A tryptophan, with its broad indole ring, stood out on a helix at this site on the endodeoxyribonuclease RusA from Alphaproteobacteria. The site also offered a β-strand and a helical patch of aliphatic and acidic side chains.

Target sequence: MAASLFPFEFIVRETPRSVQASSKSLQRWKERLREAAKRRVEELVEQSWLDQRPLALTIYYFPSAPMDGDVDNIIKPILDALVAVVYPDDRLIERVVAQKFEPALEWSFSQPSEMLEAALMTTDDVVYVRVDDDLAWRRI

Starting minibinder, 66 residues: GVETEVRLEPIPGTENYRLTIYLDGIEVVPVIIADPDQVVIWLFDEDVVRIFVYKNGEVEVSVEPR

All structures were predicted, and all binding outcomes were computed from their interfaces rather than measured.

At the start, binder V28 and V29 lay against that tryptophan, target W137. The binder's fourth strand paired with the target strand, with binder Q38, V40, W42 and F44 making backbone hydrogen bonds to target K100, A98, V96 and E94, respectively. Every mutation was in the binder, and each mutant was built from and compared with the reference, the best design so far.

## Mutant 1

The I32T+A34S+D35K+W42L mutant was predicted to associate with the target less readily than the reference. Binder W42 had covered target I75 and V96, and binder A34 had rested on target F101. A smaller side chain at 42 and a more polar one at 34 may have reduced nonpolar contact, but the mutant could not be placed reliably, and no mutation was tested alone.

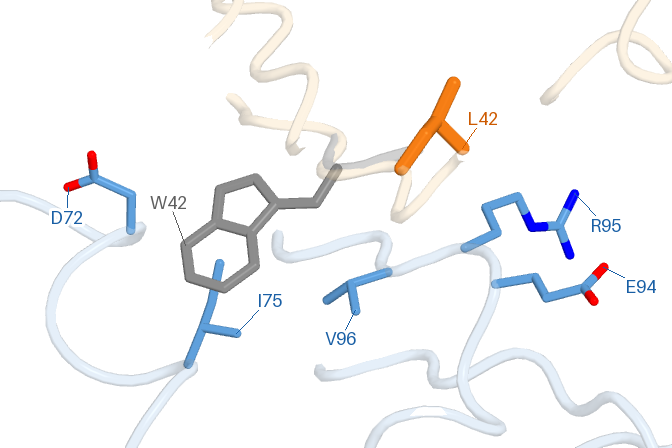
W42L near target I75 and V96, with the old side chain gray, the new one orange and target residues blue. The close-ups each come from a single predicted structure, whose polar contacts are dashed; a bond that most other predictions lack is treated as absent in the text.

## Mutant 2

When V40H+F44D+K55Y was introduced, predicted binding weakened greatly. Binder V40 had nestled against target V71, D72 and I75, where a larger, polar histidine may have fitted poorly. Binder F44 had lain along target E94, so aspartate risked charge repulsion. Both explanations were inferences from the reference, since the new complex was uncertain.

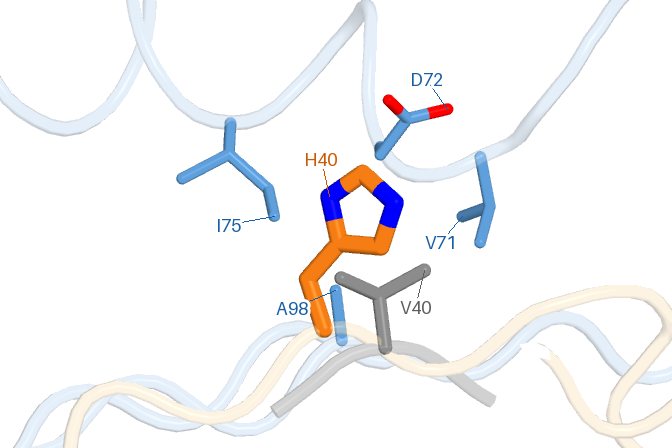
V40H overlaid on the reference pose, with target V71, D72, I75 and A98.

## Mutant 3

D24A+V28K+I33K+R66I left the binder's predicted hold on the target far looser. Of the replaced residues, only binder V28 had made substantial contact, against target W137. Trading a compact hydrophobic group for a flexible, charged lysine plausibly spoiled that fit, although no dependable model showed the new contacts.

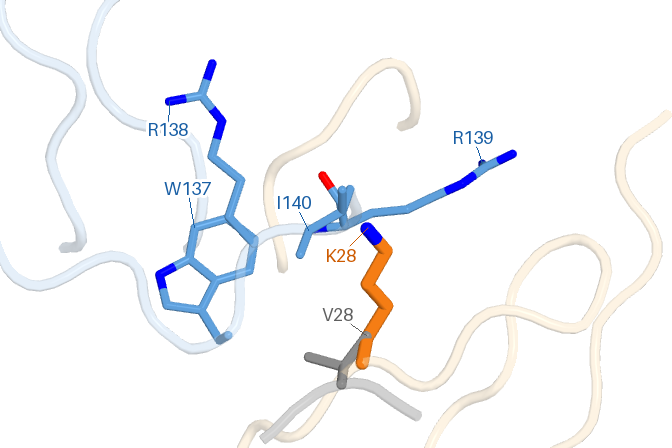
V28K superimposed on the reference pose, beside target W137 through I140.

## Mutant 4

The V31I+I33E+W42F mutant was expected to bind less readily than the reference. Binder V31 had touched target V97, and binder W42 had met target I75 and V96. Both replacements stayed hydrophobic, while glutamate added a charge at the margin, near target Q99. With the mutant's placement unresolved, the contacts did not explain the loss.

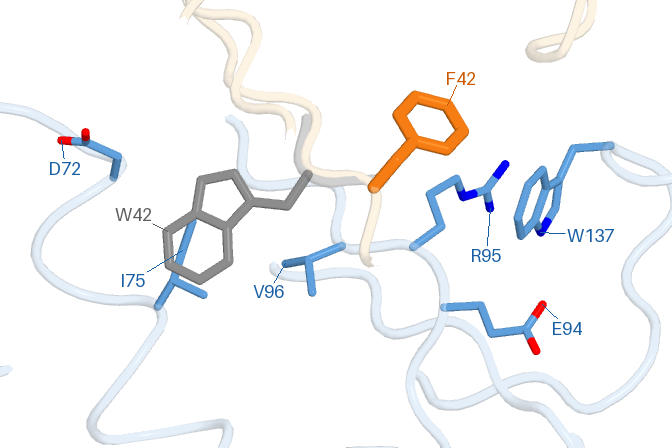
W42F with target I75, V96 and W137 among the surrounding residues.

## Mutant 5

With I33A+A34S+W42Y in the binder, computed binding fell sharply. Tyrosine and serine brought hydroxyl groups to positions that had faced nonpolar surfaces, at target I75 and V96 and at target F101, respectively. Burying a hydroxyl without a hydrogen-bond partner is costly, which offered a possible reason, though the bound arrangement remained unclear.

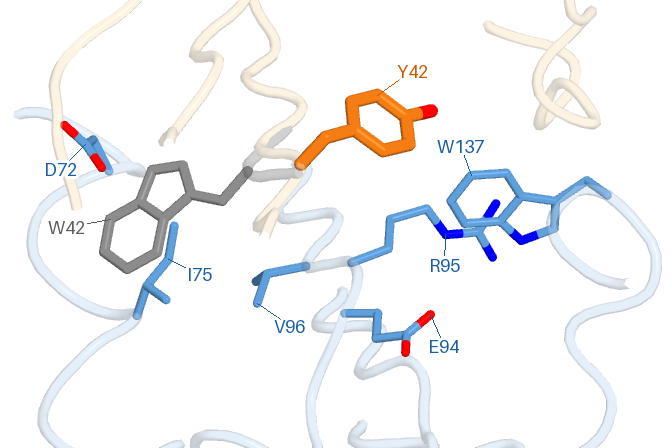
W42Y near target D72, I75 and V96.

## Mutant 6

D24N+I33V+W42L made the modelled grip much looser than that of the reference. Binder D24 had lacked a lasting partner and binder I33 had only grazed target Q99, leaving position 42 as the main contact altered. Losing the indole's surface might have mattered, but the mutant had no trustworthy pose, and leucine's effect could not be separated from the others.

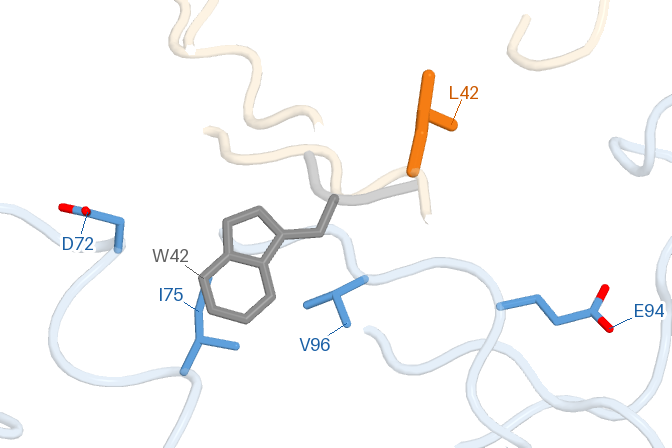
W42L laid onto the reference pose, with target D72, I75, E94 and V96.

## Mutant 7

The D35A+W42F+F44V mutant was predicted to associate far less readily. Two aromatic side chains on the binder's pairing strand shrank together, one from beside target I75 and V96, the other from beside target E94. Phenylalanine and valine both suit strands, so lost packing seemed likelier than a damaged backbone, though no reliable complex confirmed this.

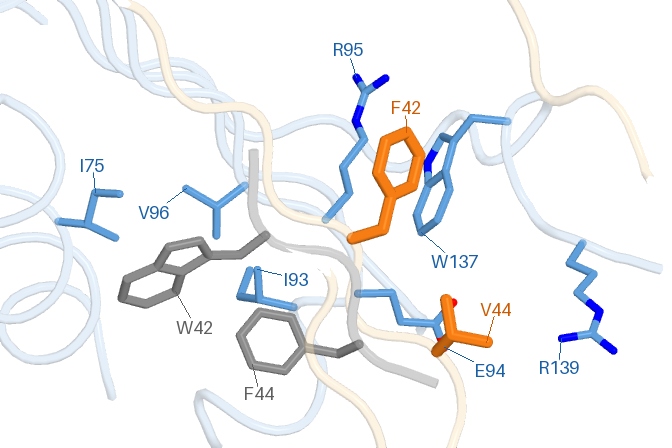
W42F+F44V on the reference pose, near target I75, E94 and V96.

## Mutant 8

Once D35K+F44Y+V48L was introduced, binding was expected to weaken severely. Binder D35 had only brushed target Q99 and L105, and binder V48 had made no persistent contact. Tyrosine preserved the ring that had lain on target E94, adding just a hydroxyl. The new pose was uncertain, and the old contacts gave no clear reason for so large a loss.

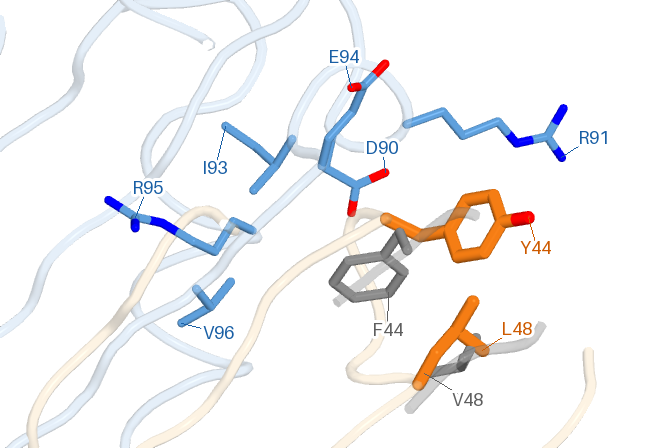
F44Y+V48L overlaid on the reference pose, with target D90, R91, I93 and E94.

## Mutant 9

V2I+P30E+W42L+V48K left the predicted hold far tighter, and this mutant became the reference. Binder L42 preserved the tryptophan's contacts with target I75 and V96, including the backbone hydrogen bond to the latter. Binder E30 lightly touched target R138 and I140, perhaps favored by the arginine's opposite charge, while binder I2 and K48 had no regular partners.

The binder also shifted. Its K55 gained a salt bridge to target D70, its P36 met target E102, and its D37 hydrogen-bonded to target Q99, while its F52 lost contact with target D72. The gain may have come from this reseating. W42L had also appeared in two losing mutants, so the credit belonged to the combination.

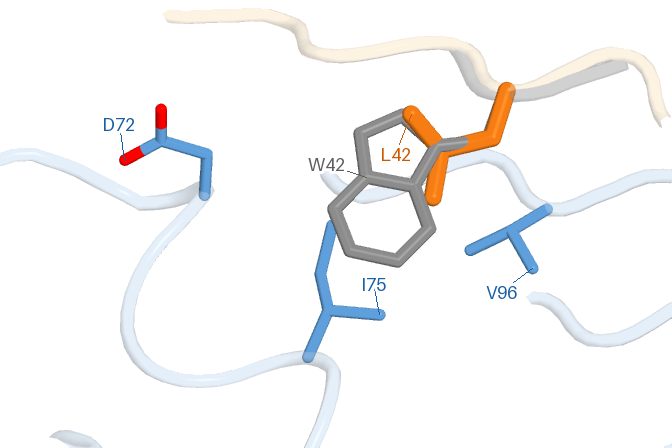
W42L beside target D72, I75 and V96.

## Mutant 10

The I32W+V40W+L42M mutant was computed to associate much less readily than the new reference. Binder V40 had fitted against target V71, D72 and I75, and binder I32 had formed a hydrogen bond through its backbone to target Q99. Tryptophans at such close quarters could have pushed the chains apart, although the mutant's position was too uncertain to show it.

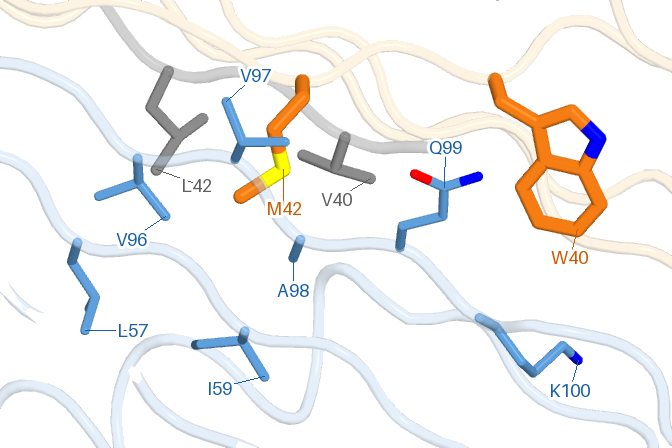
V40W+L42M superimposed on the reference pose, with target L57, I59 and V96 through K100.

## Mutant 11

When A34S+P36K+L42Y+K48L was introduced, predicted binding dropped steeply. Binder P36 had leaned on target E102 and L105, and lysine removed a ring that probably stiffened the loop. Tyrosine at binder position 42 again accompanied a large loss, consistent with a poor match to nonpolar target I75 and V96. No convincing complex emerged to distinguish these causes.

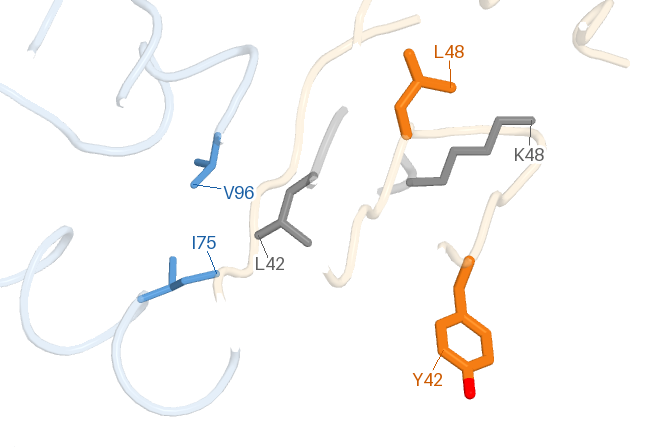
L42Y+K48L laid onto the reference pose, with target I75 and V96.

## Mutant 12

Y22F+I32V+I33A tightened the modelled hold, and all three mutations were carried into the reference. Binder V32 kept the backbone hydrogen bond to target Q99 and now also packed against target W107. Binder A33 skimmed both residues, whereas binder F22 made no sustained contact.

Elsewhere, binder I26 reached target W137, and binder Q38 gained a hydrogen bond to target D70. Binder D37 gave up its hydrogen bond to target Q99 and settled against target K100. Smaller side chains at 32 and 33 may have allowed a closer fit, though I33A had also been part of a losing combination.

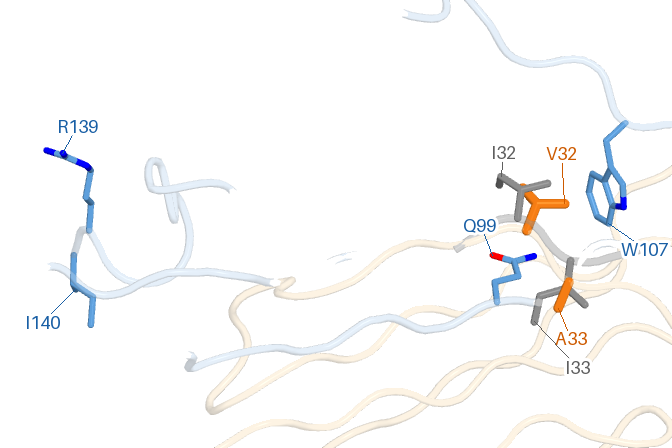
I32V+I33A with target Q99, W107, R139 and I140.

## Mutant 13

The E27M+A33R+Q38K mutant was predicted to engage the target far less readily. Binder Q38 had hydrogen-bonded to target D70 and the backbone of target V71. Lysine might seem attractive beside an aspartate, but it cannot both donate and accept hydrogen bonds as an amide does. Arginine at binder position 33 may also have crowded target Q99 and W107. Neither idea could be checked without a credible pose.

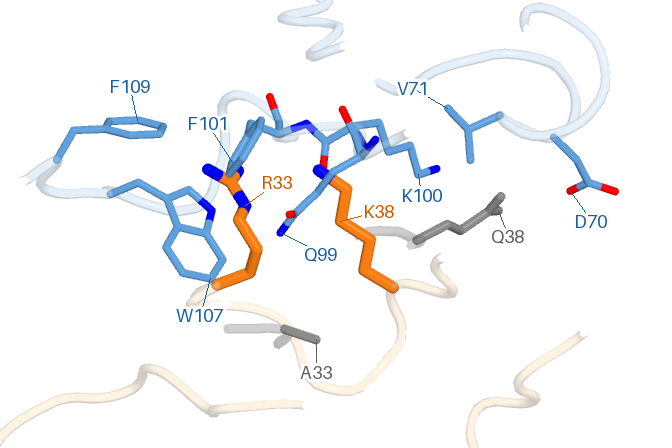
A33R+Q38K on the reference pose, near target D70, V71, Q99 and W107.

## Mutant 14

With V32I+A33I+D35E+L42W introduced, computed binding became far weaker, and the binder found no well-defined position. Three mutations restored starting residues, adding bulk near target W107 and at target I75 and V96. The result fitted a preference for smaller side chains in this background, although D35E, at a glancing contact with target L105, could also have contributed.

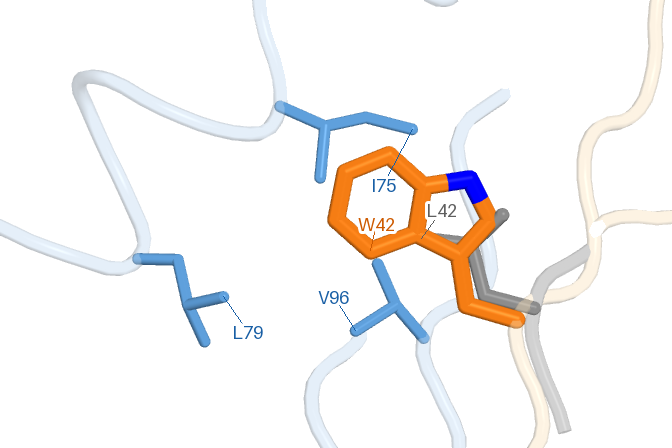
L42W beside target I75, L79 and V96.

## Mutant 15

N16I+P36I+L42D+E46H left the expected hold much looser. Aspartate put a charge where binder L42 had covered target I75 and V96, and stripping water from a carboxylate against hydrocarbon is unfavorable. The binder also lost the proline that had met target E102 and L105. Either could have hurt, but the new contacts could not be established.

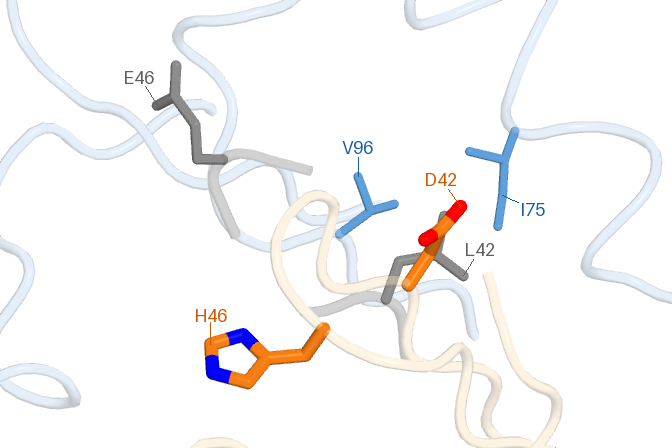
L42D+E46H with target I75 and V96.

## Mutant 16

The I26W+V40A+I41L+L43P mutant was predicted to associate far less readily than the reference. Binder I41 and L43 had rested on target V97 and R95, and proline, lacking an amide hydrogen, probably distorted their strand. Alanine offered less surface to target V71 and I75, while tryptophan added bulk near target W137 and I140. The mutant had no secure placement, so these causes remained entangled.

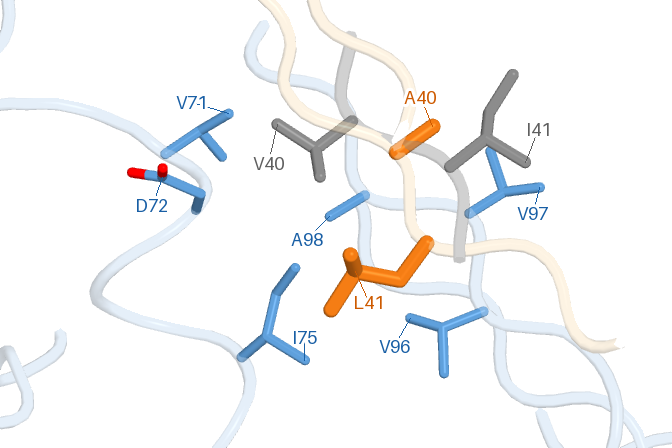
V40A+I41L overlaid on the reference pose, with target V71, I75, V97 and A98.

## The resulting design

Mutant 12 was the best design overall, with far better predicted binding than the start and a confidently modelled interface. It carried V2I+Y22F+P30E+I32V+I33A+W42L+V48K.

Final sequence: GIETEVRLEPIPGTENYRLTIFLDGIEVVEVVAADPDQVVILLFDEDKVRIFVYKNGEVEVSVEPR

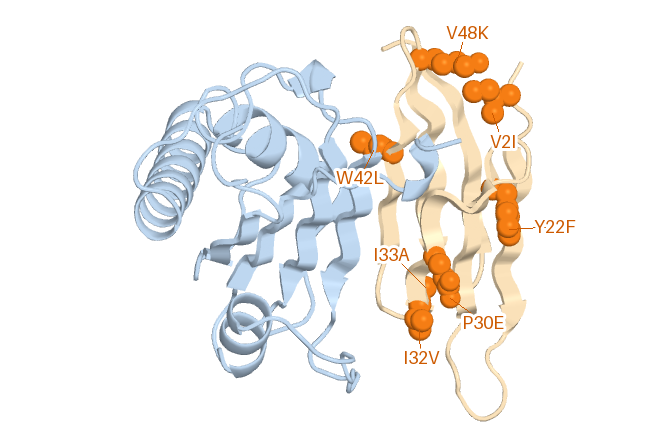
The whole final complex, with the target pale blue, the binder pale orange and side chains that differ from the start as orange spheres.

The predictions favored an intact binder strand from 38 to 44, paired with target E94 through K100. One face carried an amide at 38 for target D70 and V71, compact valine at 40 and leucine at 42 for the patch around target I75, and phenylalanine at 44. On the other, aliphatic binder V39, I41 and L43 met target Q99, V97 and R95.

Around that core, the favored binder set aliphatic I26 and V28 against target W137, and small nonpolar residues at 32 to 34 near target W107. Its P36 covered target E102 and L105, its D37 hydrogen-bonded to target W107, and its positive K55 paired with target D70.

Because mutations always came in groups, the cautions were inferences. The predictions argued against resizing binder V40, putting charge or a hydroxyl at 42, placing long basic side chains at 28, 33 or 38, replacing binder P36 or F44, and interrupting the pairing strand with proline.